# Reading a nanobody's interface with a WYL domain protein

The starting design is a 124-residue nanobody that lays its CDR3 loop against the strands of its target, a WYL domain-containing protein from Sinobaca. The target sequence may be one domain of that protein.

Starting design: QVQLVESGGGLVQAGGSLKVSCAASGRTSSISITAWFRQAPGKEREFVSGIYSDGDTDYADSVKGRFTISRDNTKNTVSLQMDSLKPEDTAVYYCAASSFLRIDDWYAGLFDYWGQGTQVTVSS

Target: MEGILERAMEEQAPVQLVYESKSGITQRTITIYKNDTERIIAYCHSKKAVRSFRKRCILAVQPIKKRYPAVI

This is the structural model for those sequences.
Amino acid sequence: MEGILERAMEEQAPVQLVYESKSGITQRTITIYKNDTERIIAYCHSKKAVRSFRKRCILAVQPIKKRYPAVI
Amino acid sequence: QVQLVESGGGLVQAGGSLKVSCAASGRTSSISITAWFRQAPGKEREFVSGIYSDGDTDYADSVKGRFTISRDNTKNTVSLQMDSLKPEDTAVYYCAASSFLRIDDWYAGLFDYWGQGTQVTVSS
Repeated sequence: MEGILERAMEEQAPVQLVYESKSGITQRTITIYKNDTERIIAYCHSKKAVRSFRKRCILAVQPIKKRYPAVI
Repeated sequence: QVQLVESGGGLVQAGGSLKVSCAASGRTSSISITAWFRQAPGKEREFVSGIYSDGDTDYADSVKGRFTISRDNTKNTVSLQMDSLKPEDTAVYYCAASSFLRIDDWYAGLFDYWGQGTQVTVSS
């Protein structure tokens, strides 16, 4: 997991995050800003906001294929 | 660089009121969020209240309805009006600032600038 987080942050590549919080399990697309010892700080694309995620509550992380913006 | 200076702390009786203020100087145009945190002896620093540059506010449940955060952009000052004070409100109150436009949690690690703190003591 740590290697995936570090590479995704360095590349600014979005990842799919499965996260367990008090309100349940969520799946989010994030771009990682910081990779600290116990937490990551990341932009959550669906909320358009920055938050922290506790590493011990991350159930899964995987790279996603880049989506190019639709040209209109 | 941003500098933050808190003022207005002191001793007050339970049920009383106090206003603390945070003056910002330096590159203040980079500030998007200002917040108050507090730390009581032997406890972790906790979020109290925050205000965005667009005027949106948020409060910890423990202070909601008693505390009011406000901003005076002409003086680069953010204030926290604290009413109906309780002994458990006793803490050092810290002003903090962040350049993030929006946040989804009030984690102290999202804030890059901090003041020195001002003591608020609520006696019974």

Numbering is sequential along each chain and follows no antibody scheme, and residues belong to the binder unless assigned to the target. R102 and D104 form backbone hydrogen bonds with target V50, D104 makes a salt bridge to target K47, and D105 hydrogen-bonds to target S52. Around them, F100 rests on target Y33, I41 and V50, Y107 on target R39 and S52, and L110 on target I41.

All structures and binding outcomes here are computer predictions, with nothing measured. Each round mutates the current lead, the best design up to that point.

## Round 1

Q: What verdict would you give F100→M, D104→I and L110→I together for predicted binding?

A: Unfavourable; it drops sharply, and the variant has no reliable pose. Isoleucine cannot replace D104's salt bridge to target K47, and methionine lacks the ring that lies against target Y33. The side chain at 110, beside target I41, also changes shape, so no single mutation can be blamed.

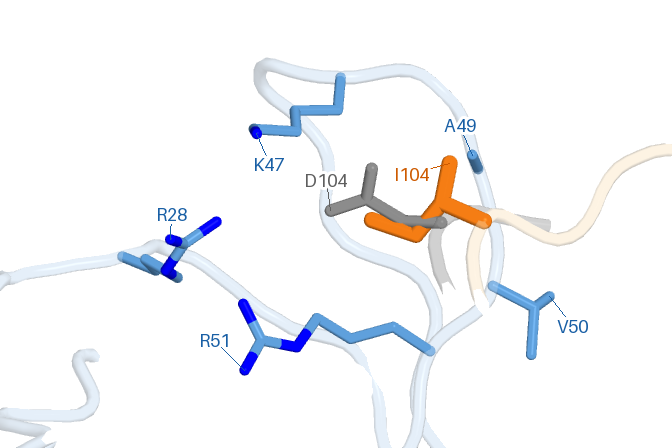
D104→I near target K47, V50 and R51, with the old side chain gray, the new one orange and target residues blue. In every panel, a dashed line is a polar contact in that particular model; the text counts only contacts that most of the models share.

## Round 2

Q: Would the F100→G variant be preferred over the current lead for engaging the target?

A: No, the lead is predicted to bind far better. Glycine removes the ring that covers target Y33, I41 and V50, and the binder's placement becomes uncertain. Lost hydrophobic packing and a floppier loop are both plausible causes.

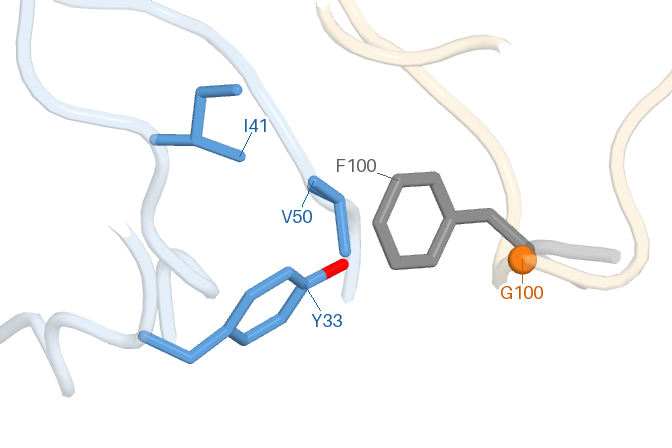
F100→G beside target Y33, I41 and V50.

## Round 3

Q: What does L110→V do to the binder's computed affinity?

A: It lowers it. Leucine leans on target I41, and valine, though also hydrophobic, is a carbon shorter. It may reach that surface less well, but there is no dependable pose to confirm this.

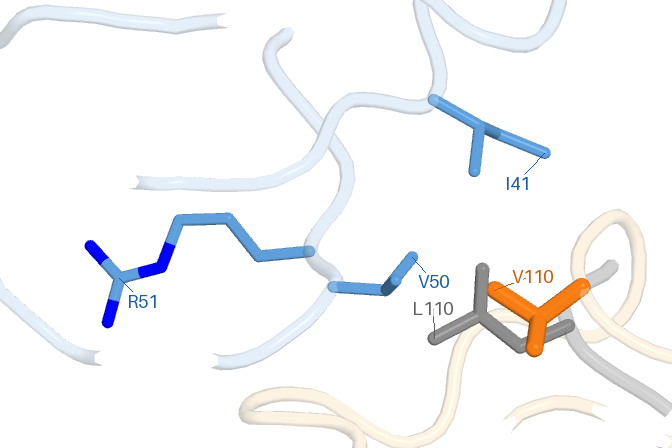
L110→V beside target I41, V50 and R51.

## Round 4

Q: Would F100→V, D105→E and G109→Y be a step backward for this binder?

A: Yes, modelled binding worsens greatly, and no clear pose emerges. Valine offers target Y33 less surface, glutamate lengthens the acid that bonds to target S52, and tyrosine adds bulk where glycine only grazes target I41. Any of these could contribute.

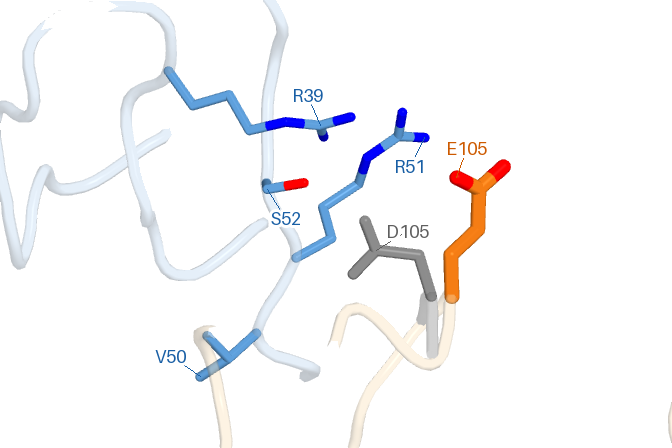
D105→E, overlaid on the earlier design's pose, near target R39, R51 and S52.

## Round 5

Q: If I leave L110→F off the panel, do I miss a better binder?

A: No; predicted binding declines steeply, and the variant cannot be placed with confidence. A rigid ring may fit poorly where leucine meets target I41. Since the smaller valine also loses, size and shape seem to matter here beyond hydrophobicity alone.

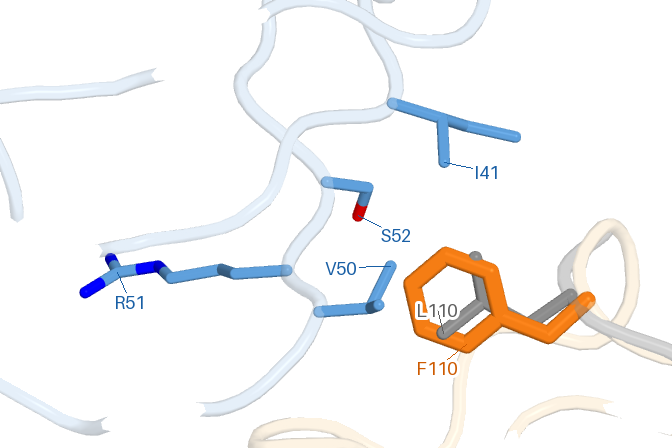
L110→F among target I41, V50, R51 and S52.

## Round 6

Q: How would you judge Y107→D for binding the target?

A: Unfavourable; computed binding goes down. Tyrosine lies against target R39 and S52, while the aspartate variant has no settled pose. An acid near an arginine looks attractive, but the charge apparently cannot make up for the ring's broad packing surface.

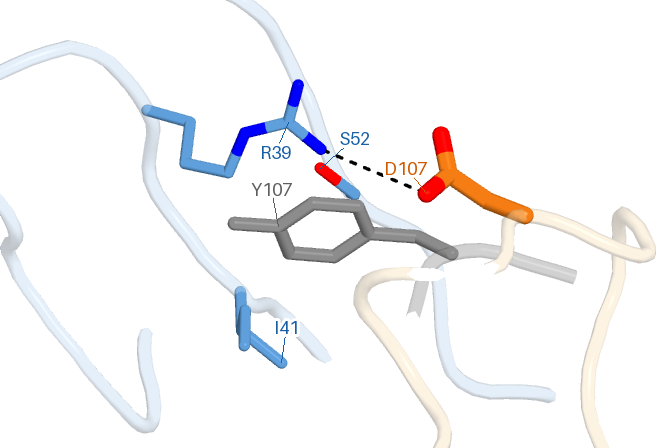
Y107→D beside target R39, I41 and S52.

## Round 7

Q: Would you choose the Y107→V variant over the current lead?

A: No, the lead is expected to bind much better. The variant's contacts are unresolved, but valine is probably too short to span target R39 and S52. With both a small acid and a small hydrophobe losing, tyrosine's large, flat side chain looks important.

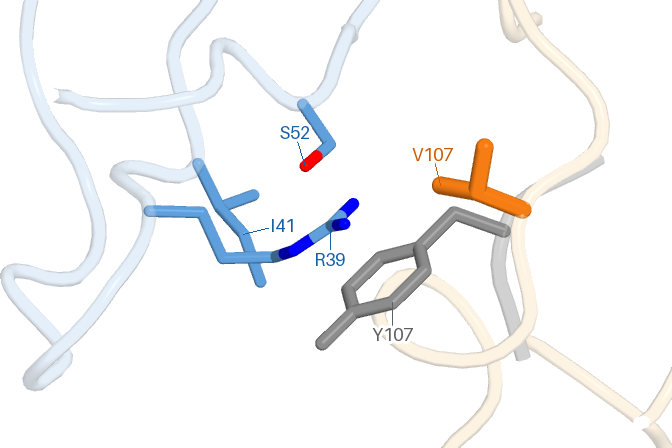
Y107→V with target R39, I41 and S52.

## Round 8

Q: How does G109→W affect predicted affinity for the target?

A: It lowers it severely. Glycine only brushes target I41, and tryptophan leaves no trustworthy pose. The large ring may collide with the target, or the loop may need a backbone shape that glycine adopts easily. A light contact need not mean spare room.

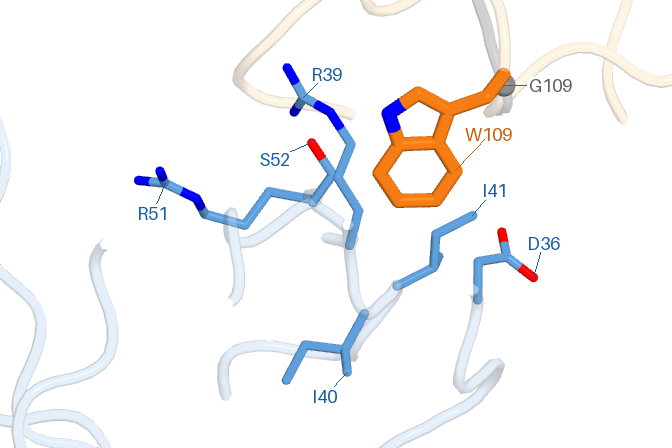
G109→W, overlaid on the earlier design's pose, near target D36, R39, I40 and I41.

## Round 9

Q: Would F100→Y set this binder back?

A: No, it is a step forward in predicted binding, and the variant becomes the current lead. Tyrosine rests on target Y33, I41 and V50, just as phenylalanine does. Its hydroxyl may suit a partly exposed site, but the unchanged contacts do not explain the gain.

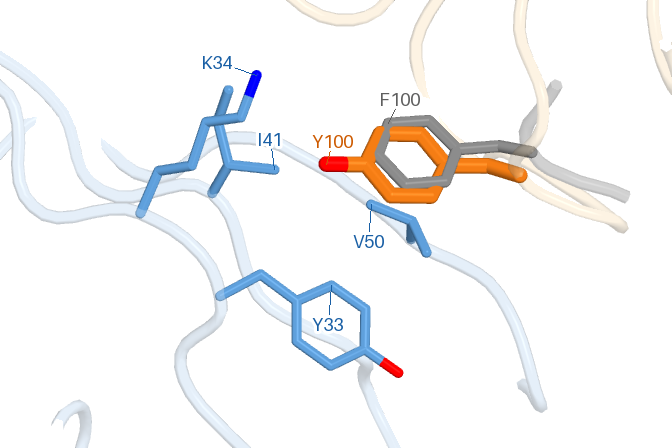
F100→Y beside target Y33, K34, I41 and V50.

## Round 10

Q: If I skip the variant with R102→E, I103→W and D105→T, do I pass up a better binder?

A: No; modelled binding falls far below the lead's, with no credible pose. The charge reverses at 102, beside target A49, and a bulky ring replaces the lightly touching I103. Threonine also removes the acid next to target R51 and S52. These effects cannot be separated.

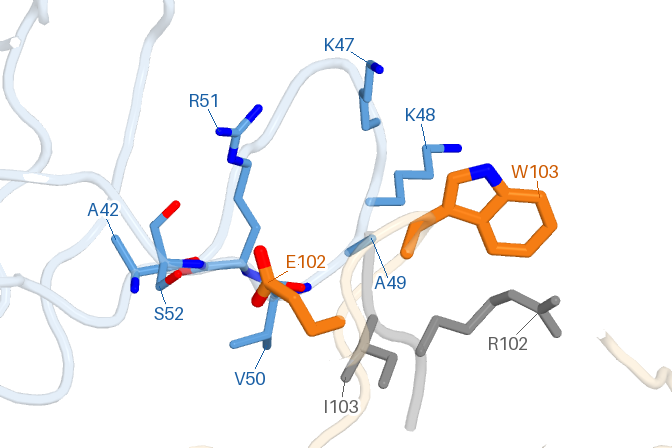
I103→W and R102→E, overlaid on the earlier design's pose, near target K47, K48, A49 and V50.

## Round 11

Q: What is your verdict on D104→E for binding the target?

A: Neutral; predicted binding is about flat, and the lead keeps D104. The longer glutamate moves the salt bridge from target K47 to target R28, while touching target K47 and R51 and keeping the backbone bond to target V50. Trading one basic partner for another plausibly comes out even.

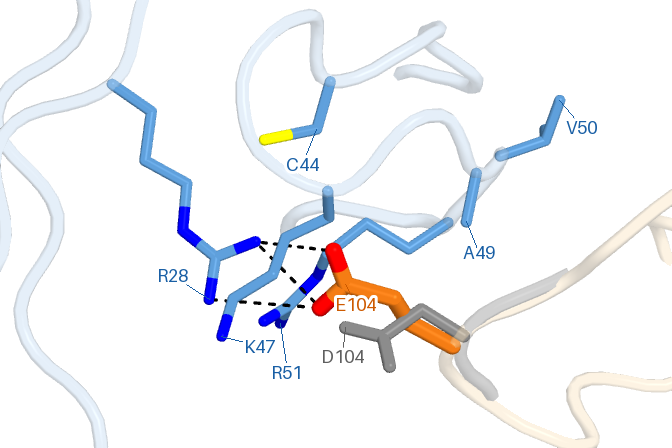
D104→E among target R28, K47, V50 and R51.

## Round 12

Q: Would the I103→Y variant be favoured over the current lead?

A: No, the lead binds far better in the prediction. Isoleucine only skims target A49 and V50, so lost contacts hardly explain the result, and the variant's pose is uncertain. A ring may disturb the neighbouring backbone bonds from R102 and D104 to target V50.

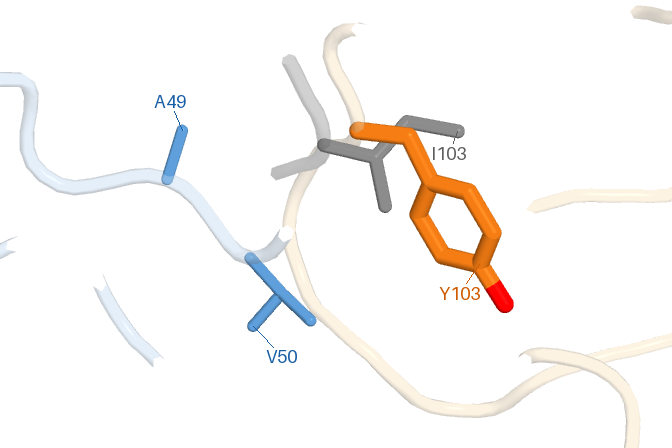
I103→Y beside target A49 and V50.

## Round 13

Q: What do I103→V, D104→E and L110→I together do to computed affinity?

A: They raise it, and all three join Y100 in the current lead. V103 still only skims target A49 and V50, E104 bridges to target R28, and I110 touches target V50 as well as I41. Elsewhere, Y107 gains contact with target I41 as Y100 loses it, and the G109 backbone gains a hydrogen bond to target K34.

The loop appears to settle a little differently. D104→E alone is neutral, so the gain probably involves the other mutations or the combination.

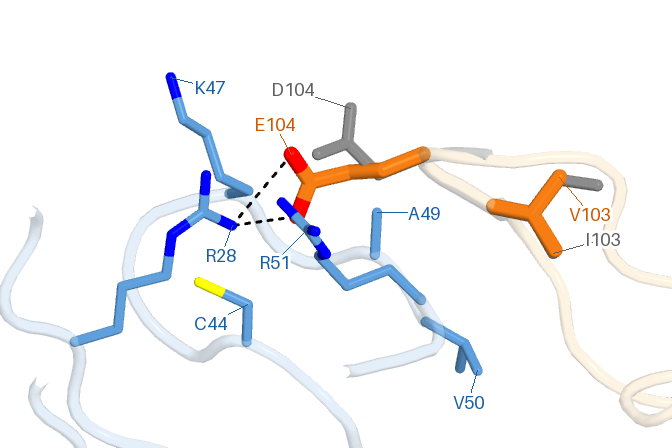
D104→E and I103→V near target R28, K47, A49, V50 and R51.

## Round 14

Q: Is S98→T a step backward for this binder?

A: No, predicted binding moves forward, and T98 is carried into the current lead. Neither residue makes lasting contact with the target, so the contacts offer no explanation. Threonine's branched side chain might help hold CDR3 in shape.

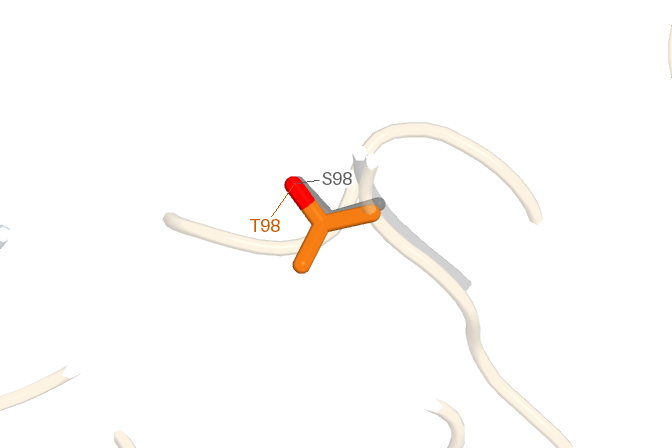
S98→T, with no target residue close enough to be drawn.

## Round 15

Q: Would dropping D105→A from the panel mean missing a better binder?

A: No; expected binding declines sharply, and no firm pose remains. Aspartate lies against target R51 and hydrogen-bonds to both the backbone and the side chain of target S52. Alanine's methyl group cannot form hydrogen bonds, which likely accounts for the loss.

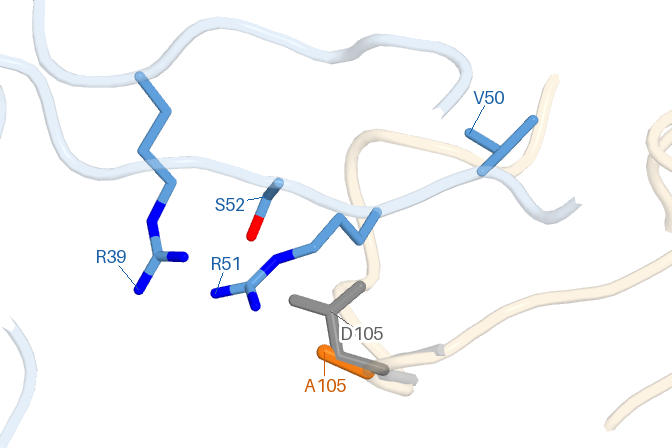
D105→A, overlaid on the earlier design's pose, beside target R39, R51 and S52.

## Round 16

Q: How would you rate Y100→D, E104→S and D112→G together for binding?

A: Unfavourable; computed binding goes down a long way. D100 still touches target V50 but loses target Y33. S104 keeps only the backbone bond to target V50, giving up the salt bridge to target R28 and the packing on target K47 and R51. Target K34 loses both its salt bridge with D112 and its hydrogen bond with G109. Aromatic packing and charge pairing vanish together, so the share of each is unknown.

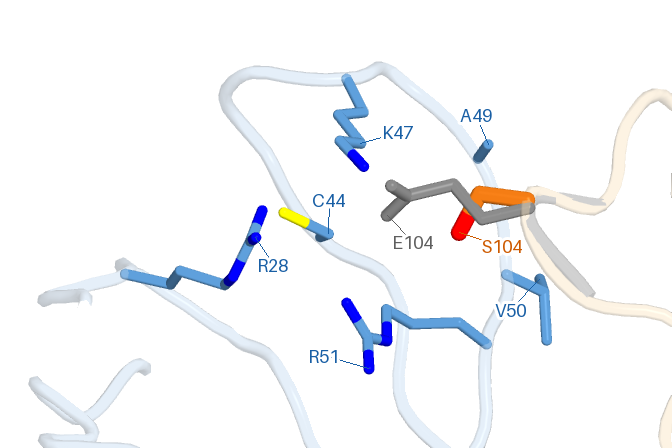
E104→S among target R28, K47, V50 and R51.

## Round 17

Q: Would a variant with R102→Q, D105→E and Y107→I be preferred over the current lead?

A: No, the lead is modelled to bind far better, and the variant lacks a convincing pose. Glutamine could in principle keep R102's backbone bond to target V50. Earlier single mutations cast more suspicion on altering the acid beside target S52 and removing the ring from target R39 and I41, though this round isolates neither.

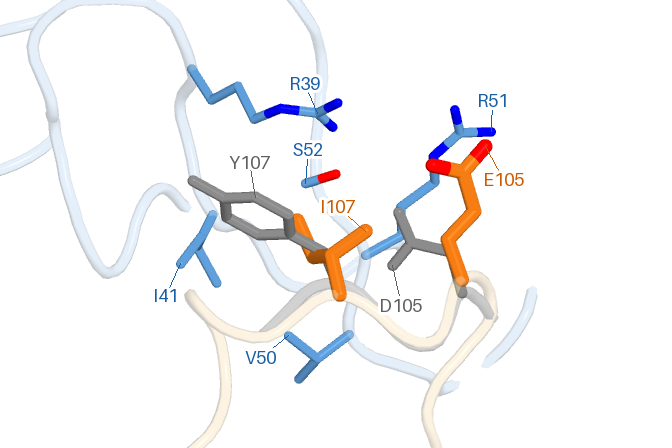
D105→E and Y107→I, overlaid on the earlier design's pose, near target R39, I41, R51 and S52.

## Round 18

Q: What effect does D105→G have on predicted affinity?

A: It lowers it greatly. Glycine keeps no stable contact with the target, losing the packing on target R51 and the hydrogen bonds to target S52. Together with the alanine result, this points to the aspartate side chain as an anchor.

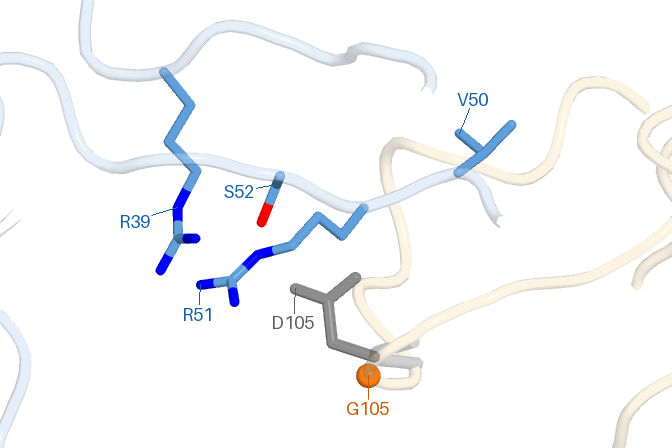
D105→G beside target R39, V50, R51 and S52.

## What this target wants from a binder

The best design is the lead from round 14, which carries S98→T, F100→Y, I103→V, D104→E and L110→I. It has a confidently modelled interface and is predicted to bind far better than the start.

Final design: QVQLVESGGGLVQAGGSLKVSCAASGRTSSISITAWFRQAPGKEREFVSGIYSDGDTDYADSVKGRFTISRDNTKNTVSLQMDSLKPEDTAVYYCAATSYLRVEDWYAGIFDYWGQGTQVTVSS

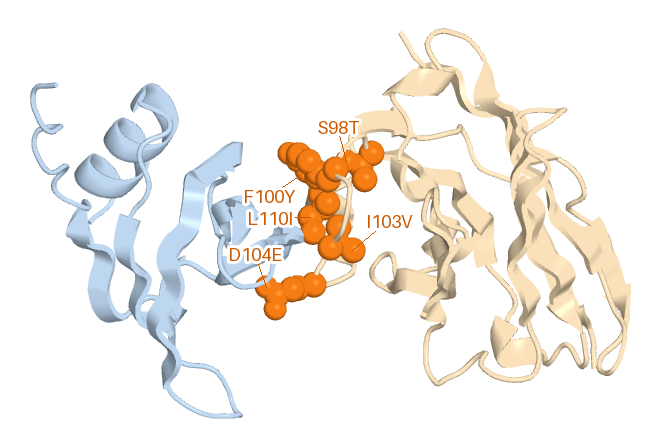
The whole final complex, with the target pale blue, the binder pale orange and side chains that differ from the start as orange spheres.

The predictions favour a CDR3 that pairs its backbone with target V50 through positions 102 and 104 and offers acids to the basic residues nearby. Position 105 calls for aspartate, against target R51 and S52. Position 104 accepts either acid, bridging to target K47 or R28, while D112 pairs with target K34.

For packing, they favour an aromatic ring at 100 against target Y33 and V50, preferably tyrosine, and a tyrosine at 107 across target R39, I41 and S52. Position 110 suits a medium aliphatic side chain on target I41: leucine, or isoleucine alongside V103 and E104. Threonine is preferred to serine at 98, despite making no steady contact.

The changes to avoid, on these predictions, are removing the rings at 100 or 107, trimming D105, shortening 110 to valine, and placing bulky aromatics at 103, 109 or 110.